# Designing a nanobody against YhcF, substitution by substitution

The target is YhcF, a GntR-family DNA-binding transcriptional regulator from Bacteroidota, possibly represented here by one domain.

Target sequence: MEFQNGKSIFLQIADSITDKVVNGEFPAGKKIPSVRELAAEMGVNPNTIMRTYSELQAMNIIENQRGIGYFVNENAPKIILESKREEFFKQILPEFLKQAQLLGISATELKKHIEKIN

Starting nanobody (VHH): QVQLVESGGGLVQPGGSLRLSCAASGFDKDVLVMGWFRQDPGKEREFVAALLVSSSNAAYADSVKGRFTISRDNAKNTLYLQMNNPKPEDTAVYYCARGRRFFGVMDPENYDYWGQGTQVTVSS

The predicted pose of the binder on its target:
């Protein structure tokens, strides 16, 4: 996994995992990779994954089933989607629009790109 | 500008209860998360609980889970921490905080507004 500057590795890992929950790669009710497996897959220290899993568990996104592994909670996709949508409209979209205004990008130009979402 | 003011701290006996309040003033269109942290002198701030504002989904540190409850009264713009069955190790200054990210709720660095704190002392 490639990491971006200016954002903590912990947050980027959390975003990757939560995106996979929303897109169905990590289905609700199913087991996800162990801390060790995911750390190897992403090329990071296992303690970083353990910290990420600890936060996801505290937020009721995943549960540890002792001796078996971590599982996605049934309501996790709903919690994640609602929160990611709120973060998008409150943080990402306003900053995007602010940058577009600074660059002189018109609403007409933006509309052409937005139509590609479908 | 956002201002956060904690209240309700004080002395409590083990097995009792105490409710902390955090009154938020000012308009805050960017808030996503409200949280409680605590700190002993000479130590880093420790995560206690967080509440996602829109969904009311709550996160708790393992050390307080089942004993403390975070909640919010939207009409009063006030965050609460209900502390049931407190233990001597819960003694600390408690801080209310506001953040703008969905994840990272356990990391104090992700919060950009903080109250001045309220002391909670659990007698031994």
């Amino acid at each position: 996994m490639e990491f971006q500057n200016g954002k903590s590795i912990f947050l980027q890992i959390a975003d990757s995992i939560t995106d996979k929950v929303v897109n169905g790669e990590f289905p609700a009710g199913k087991k996800i990779p162990s801390v060790r497996e995911l750390a190897a897959e992403m090329g990071v220290n296992p303690n970083t994954i353990m910290r990420t899993y600890s936060e996801l568990q505290a937020m009721n996104i995943i549960e540890n089933q002792r001796g078996i592994g971590y599982f996605v909670n049934e309501n996790a996709p709903k919690i994640i989607l609602e929160s990611k949508r709120e973060e998008f409209f409150k943080q990402i979209l306003p900053e995007f629009l602010k940058q577009a205004q600074l660059l002189g990008i018109s609403a007409t130009e933006l509309k052409k790109h937005i139509e590609k979402i479908n | 500008q956002v201002q956060l003011v904690e209240s309700g701290g004080g002395l409590v006996q083990p097995g009792g209860s105490l409710r902390l309040s955090c009154a938020a003033s000012g308009f805050d269109k960017d808030v996503l998360v409200m949280g409680w942290f605590r700190q002993d002198p000479g130590k880093e701030r420790e995560f206690v609980a967080a509440l996602l504002v829109s969904s009311s989904n709550a996160a708790y540190a393992d050390s307080v889970k089942g004993r403390f409850t975070i909640s919010r009264d939207n009409a009063k713009n006030t965050l609460y921490l209900q502390m049931n069955n407190p233990k001597p190790e819960d003694t600390a200054v408690y801080y209310c905080a506001r953040g703008r990210r969905f994840f990272g709720v356990m990391d104090p660095e992700n919060y950009d507004y903080w109250g001045q704190g309220t002391q909670v002392t659990v007698s031994s």

Numbering is sequential along each chain, not an antibody scheme. All structures and binding effects came from computation, not experiment.

The site was mostly helical. It included a hydrophobic patch (target A14, L56, M59, I79 and I80), charged side chains (target R51, E55, E86, E87 and K90), and polar ones such as target N60 and Q91. The nanobody's CDR1 lay along target E86 to Q91, CDR2 met target N60 and E86, and CDR3 crossed the patch to reach target E55 and R51.

Each variant was built from and compared with the reference, the best design up to that point. Residues belong to the nanobody unless marked as the target's.

## 1. D30Q/A58R/R101F/M106Y

D30Q/A58R/R101F/M106Y was strongly disfavored by the calculation. Q30 kept the backbone hydrogen bond to target Q91, and Y106 added contact with target A58. However, R58 lost the backbone hydrogen bond that alanine had made to target N60, while F101 hardly reached the target. Disturbing CDR2 may have outweighed the extra packing.

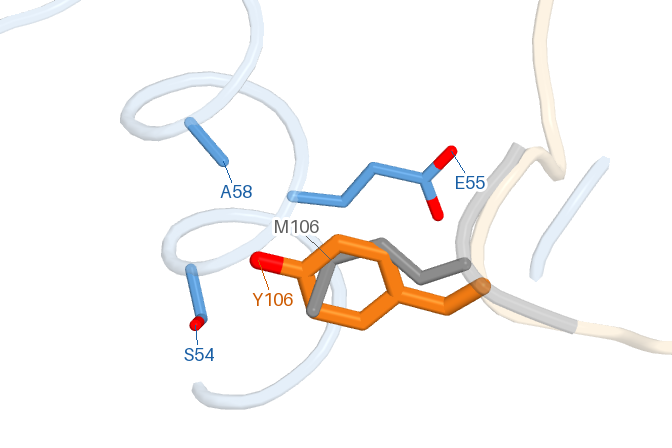
M106Y near target S54, E55 and A58, with the old side chain gray, the new one orange and target residues blue. The close-ups each come from a single predicted structure, whose polar contacts are dashed; a bond that most other predictions lack is treated as absent in the text.

## 2. L52D/F102Y/F103Y/V105Q

Predicted affinity was lower for L52D/F102Y/F103Y/V105Q. D52 gained a hydrogen bond to target S83, but Y102 lost contact with target I80 and the backbone bond to target E87. Y103 traded target A14 and E55 for T18, and R100 lost its bond to target Q91. Neither tyrosine hydroxyl found a partner, a plausible cost on a hydrophobic surface.

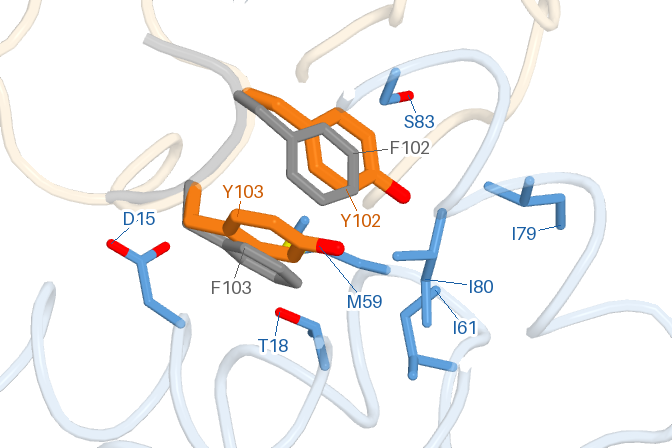
F103Y and F102Y near target T18, M59, I80 and S83.

## 3. L32P/A58S/G104L/N110F

L32P/A58S/G104L/N110F ranked worse. L104 reached target F10, L11 and A14, F110 met target S8, and D30 formed a salt bridge with target K90. Against this, P32 gave up leucine's packing, and backbone hydrogen bonds to target E55, N60, K90 and Q91 disappeared. New hydrophobic contacts apparently did not repay the loss of backbone anchoring.

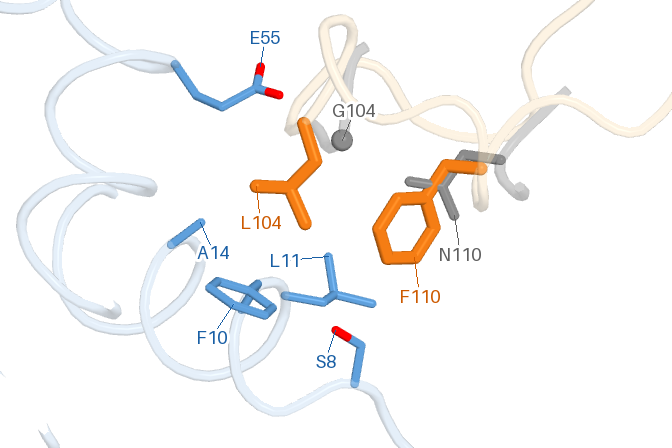
G104L and N110F near target S8, F10, L11, A14 and E55.

## 4. L32I/S54T/R101L/M106Y

The variant L32I/S54T/R101L/M106Y underperformed in silico. T54 preserved the hydrogen bond to target E86, and Y106 again reached target A58. L32 had lain against target E86, E87 and K90, whereas I32 retained only E87, and D30 lost its bond to target Q91. Isoleucine branches nearer the backbone than leucine, which may have spoiled the CDR1 fit.

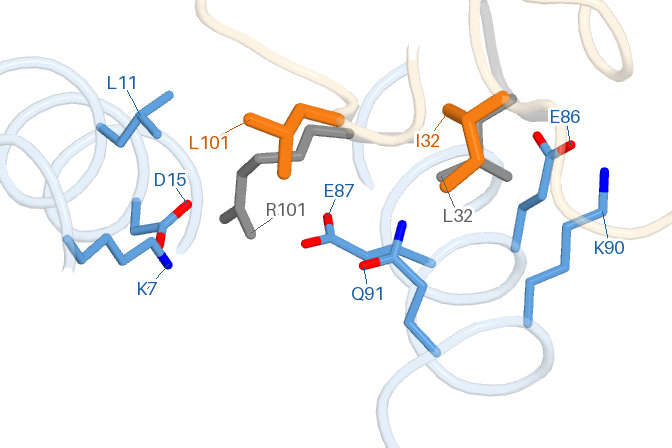
L32I and R101L near target L11, E86, E87, K90 and Q91.

## 5. L52E/S54N/N57Q/F102N

L52E/S54N/N57Q/F102N was computed to be highly unfavorable, and no reliable binding mode emerged. In the reference, F102 covered target M59, I80 and S83, while N57 hydrogen-bonded to target N60 and the backbone of target M59. Replacing the ring with a small amide and lengthening residue 57 may have undermined both anchors.

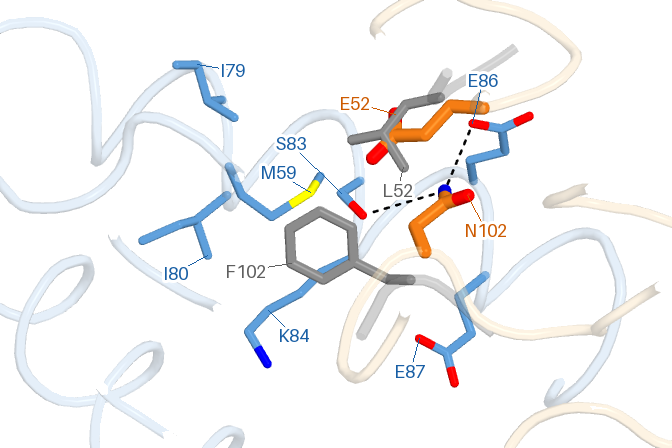
F102N and L52E near target M59, I80, S83 and E87.

## 6. M106V

On its own, M106V lowered predicted affinity. Valine still touched target E55, but N57 lost its hydrogen bond to target N60, R100 lost its bond to target Q91, and F103 left target L56. The short, β-branched side chain probably shifted the loop, with effects felt across the interface.

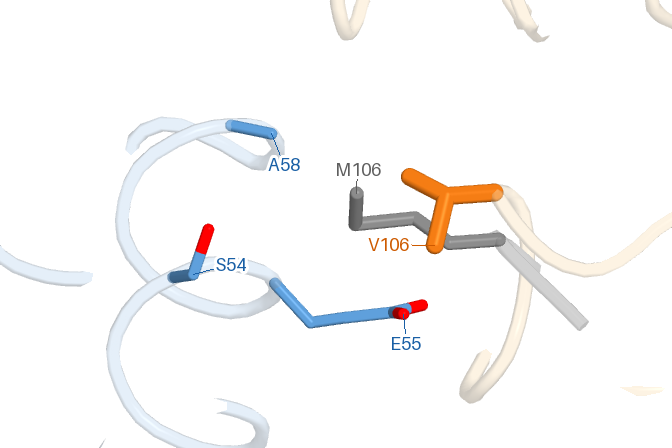
M106V near target S54, E55 and A58.

## 7. L32N/A58V/G104D/V105P

The calculation heavily disfavored L32N/A58V/G104D/V105P and could not place it with confidence. G104 and V105 had bonded to target E55 through their backbones. Proline has no amide hydrogen to donate, and aspartate brings negative charge toward that glutamate, so either could have disrupted the arrangement. The leucine at 32 was also gone.

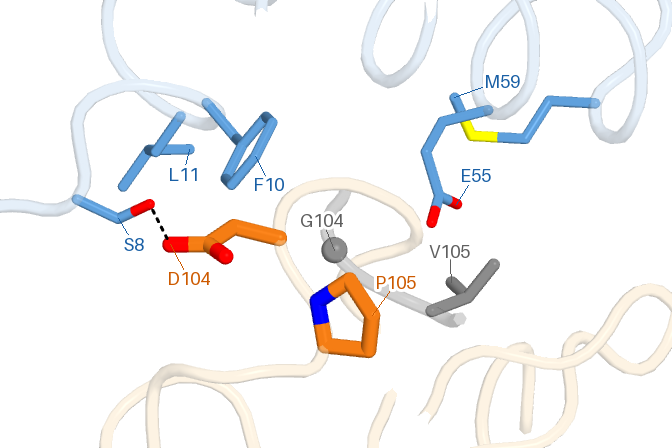
G104D and V105P near target L11, E55 and M59.

## 8. V31L/L32N/A59K/R101K

V31L/L32N/A59K/R101K ranked far worse, with an uncertain bound position. A59 had fitted against target A58 and M59, where lysine may be too large. Asparagine at 32 also offered less nonpolar surface to lie along target E86, E87 and K90. These contributions could not be separated.

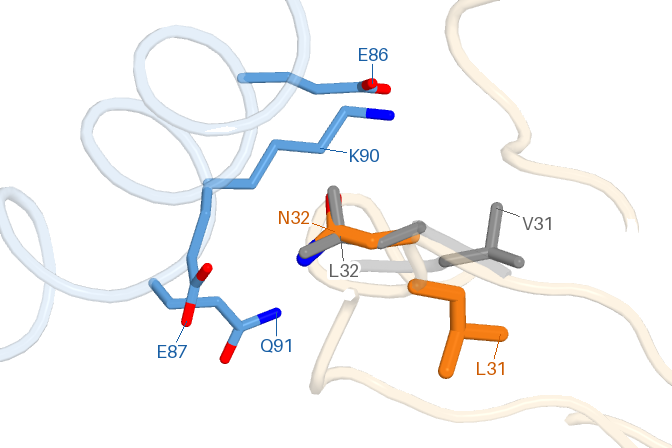
L32N and V31L near target E86, E87, K90 and Q91, with the variant overlaid on the earlier design's pose.

## 9. F103L

F103L outperformed the starting design in silico and became the reference. Phenylalanine had touched target A14, E55, L56 and M59. Leucine kept target A14 and M59 but turned toward target D15 and T18. A smaller, more flexible hydrophobe seemed to suit this spot better than a flat ring.

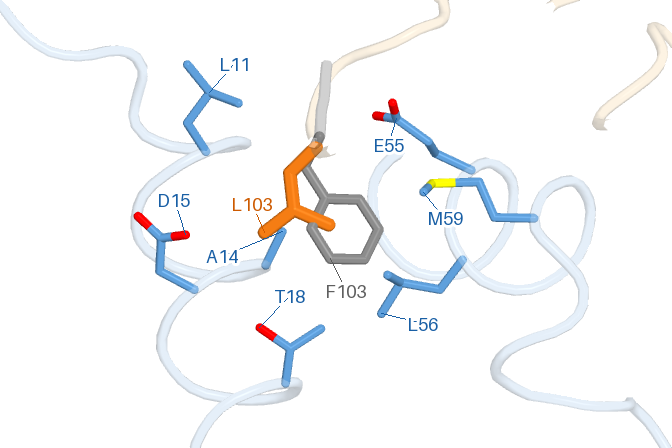
F103L near target A14, D15, T18, E55, L56 and M59.

## 10. V31Y/L32Q/F102S/G104K

Predicted affinity fell sharply with V31Y/L32Q/F102S/G104K, and the model gave no dependable complex. Serine removed the ring that now rested against target S83 and K84, and glutamine made position 32 polar. Lysine at 104 might have complemented target E55, but it replaced a glycine whose flexibility may have supported the backbone bond there.

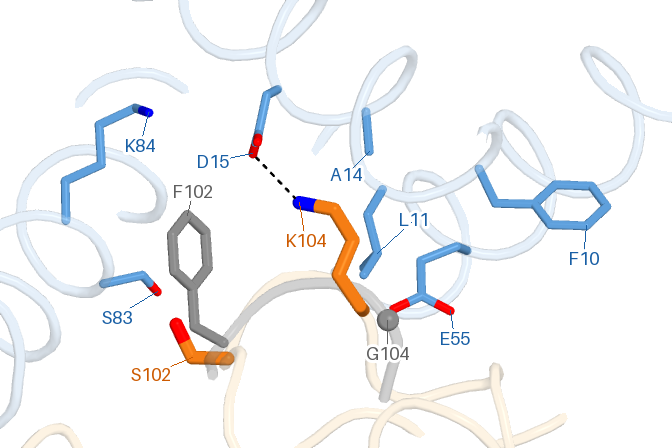
F102S and G104K near target E55, S83 and K84.

## 11. K29S/V31I/V53E/F102W

K29S/V31I/V53E/F102W was favored by the calculation and was carried forward. W102 kept target S83 and K84 and added target T18, M59, I80 and E87. Where V53 had made no steady contact, E53 formed a salt bridge with target K90, despite sitting near the like charge of target E86. S29 and I31 behaved much like their predecessors, while S54 lost a hydrogen bond to target E86. The larger ring and the charge pair are plausible contributors, but neither was tested alone.

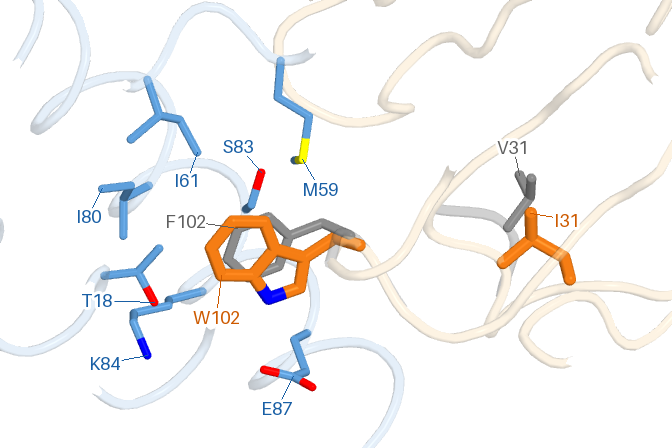
F102W and V31I, with target T18, M59, I80, S83, K84 and E87.

## 12. V33T/S54A/G99S/M106L

V33T/S54A/G99S/M106L ranked better and replaced the reference. L106 added target A58 to methionine's contact with target E55. A54 gave up serine's hydrogen bond to target S83 but stayed against target E82 and E86, keeping a backbone bond to the latter. Positions 33 and 99 made no steady target contact before or after. Since V105 also lost its bond to target E55, the contacts did not clearly explain the gain.

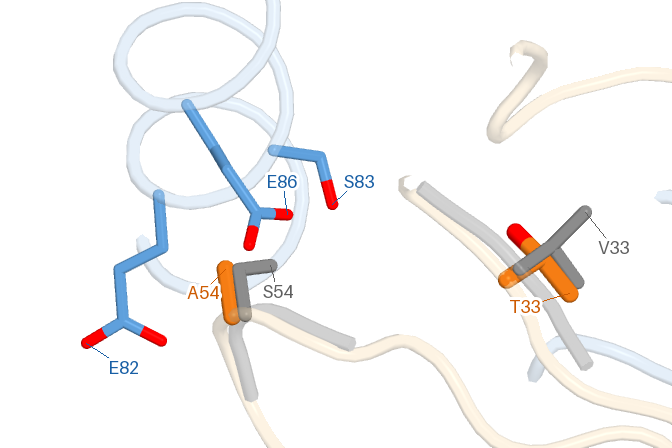
S54A and V33T, with target E82, S83 and E86.

## 13. D30M/L32P/W102L/D107Q

D30M/L32P/W102L/D107Q underperformed badly in silico, leaving its placement unresolved. Glutamine could not reproduce the D107 salt bridge with target R51, and leucine was too small to be expected to span target T18, I80, S83 and K84 as W102 had. With proline in CDR1 as well, several supports were probably weakened together.

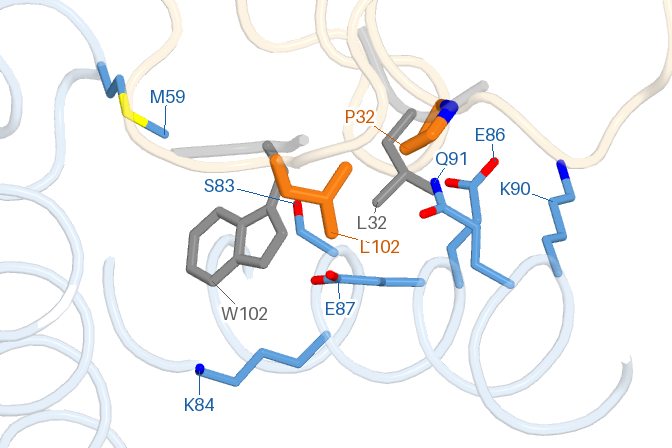
W102L and L32P near target S83, K84, E86 and E87.

## 14. I31S/L52R/N57T/W102K

The computed effect of I31S/L52R/N57T/W102K was very unfavorable. K102 formed salt bridges with target D15 and E87, and R52 hydrogen-bonded to target S83. Yet tryptophan's contacts with target T18, I80 and K84 vanished, as did the bonds from residue 57 to target M59 and N60. Surface salt bridges compete with water and may have been poor compensation.

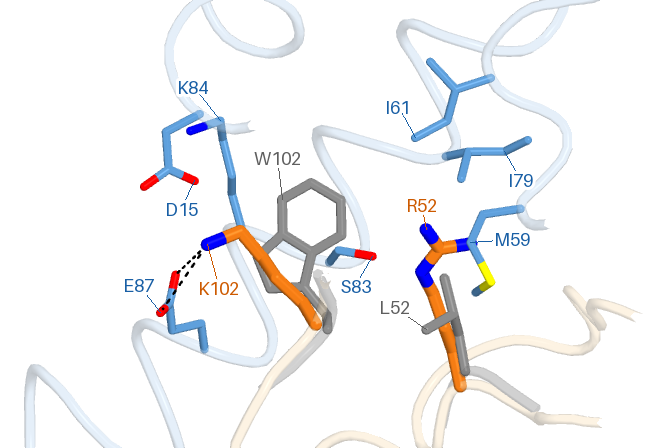
W102K and L52R near target D15, M59, S83 and E87.

## 15. L52P

L52P alone gave a much lower predicted affinity. Leucine had only grazed target M59, I79 and S83, and proline actually made firmer contact with target M59. A54 lost target E82, but other contacts were gained, so the interface changes explained little. Leucine may instead support the shape of CDR2, which would fit the poor ranking of the aspartate, glutamate and arginine variants too.

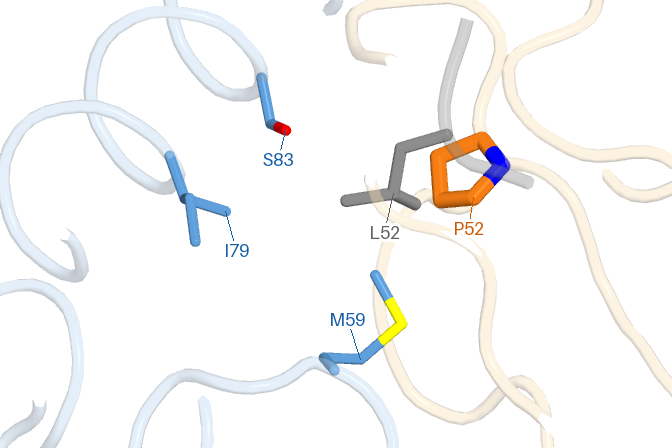
L52P near target M59, I79 and S83.

## 16. D30L/I31P/L32N/E53T

D30L/I31P/L32N/E53T ranked far below the reference. T53 replaced a like-charge approach to target E86 with a hydrogen bond. However, L30 and P31 lost the backbone bonds to target Q91 and K90, respectively, and N32 no longer touched target E87. Loosening CDR1 likely outweighed any electrostatic relief.

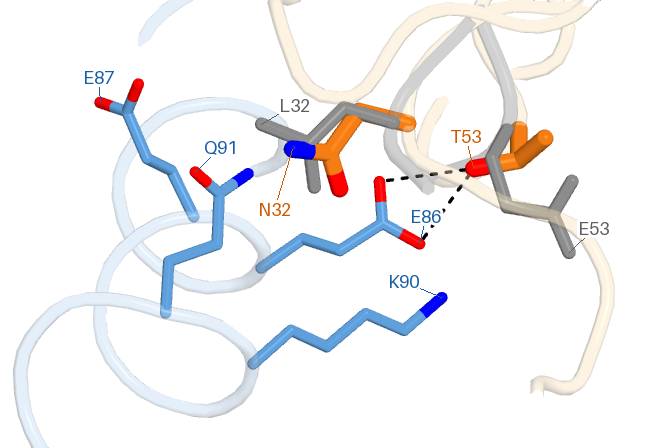
L32N and E53T near target E86, E87, K90 and Q91.

## 17. S29I/L52D/N57S/L106P

S29I/L52D/N57S/L106P was strongly disfavored, and no convincing complex was predicted. Serine may have been too short to reproduce the bonds of N57 to target M59 and N60. Aspartate removed the leucine at 52, while proline constrained CDR3 where L106 had met target E55 and A58. Any of these could have contributed.

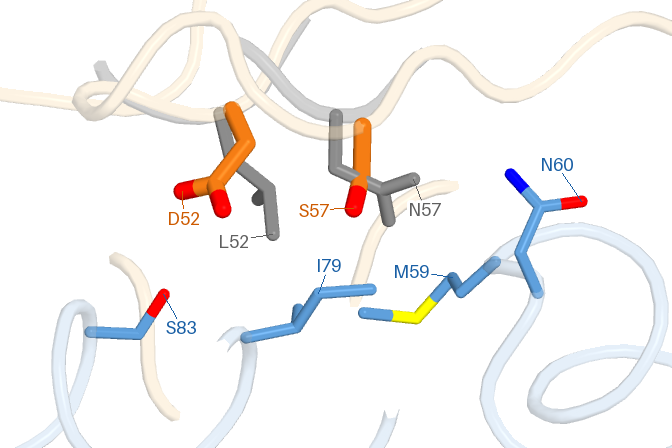
N57S and L52D near target M59, N60, I79 and S83, with the variant overlaid on the earlier design's pose.

## The resulting design

Variant 12 was the best overall, carrying K29S/V31I/V33T/V53E/S54A/G99S/F102W/F103L/M106L. It ranked far better than the start, and its interface was predicted with confidence.

Final sequence: QVQLVESGGGLVQPGGSLRLSCAASGFDSDILTMGWFRQDPGKEREFVAALLEASSNAAYADSVKGRFTISRDNAKNTLYLQMNNPKPEDTAVYYCARSRRWLGVLDPENYDYWGQGTQVTVSS

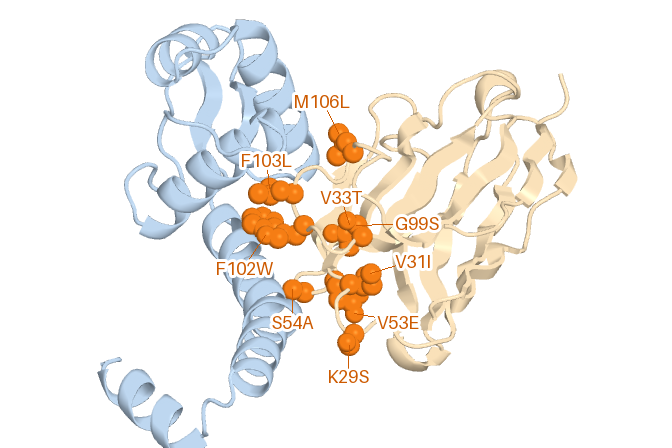
The final complex, with the target pale blue, the nanobody pale orange and side chains that differ from the start as orange spheres.

## What this target wants from a binder

The predictions favored a hydrophobic CDR3 with carefully sized side chains: tryptophan at 102 spanning target T18, I80, S83 and K84, leucine at 103 against target A14 and M59, and leucine at 106 against target E55 and A58. Of these preferences, only L103 was isolated by a single substitution.

Around this center, the favored designs kept L32 along target E86 and E87, N57 bonded to target M59 and N60, and D107 paired with target R51. Backbone hydrogen bonds from residues 30, 31 and 58 held target Q91, K90 and N60, respectively, with small alanines at 54, 58 and 59 lying close to the target. L52 persisted despite little direct contact.

The calculations argued against proline at 52 and valine at 106 individually. More tentatively, because the substitutions came in groups, they disfavored smaller or more polar residues at 102, replacement of L32, N57 or G104, and prolines in the contacting loops. New contacts generally did not rescue predicted affinity when established packing or backbone bonds were lost.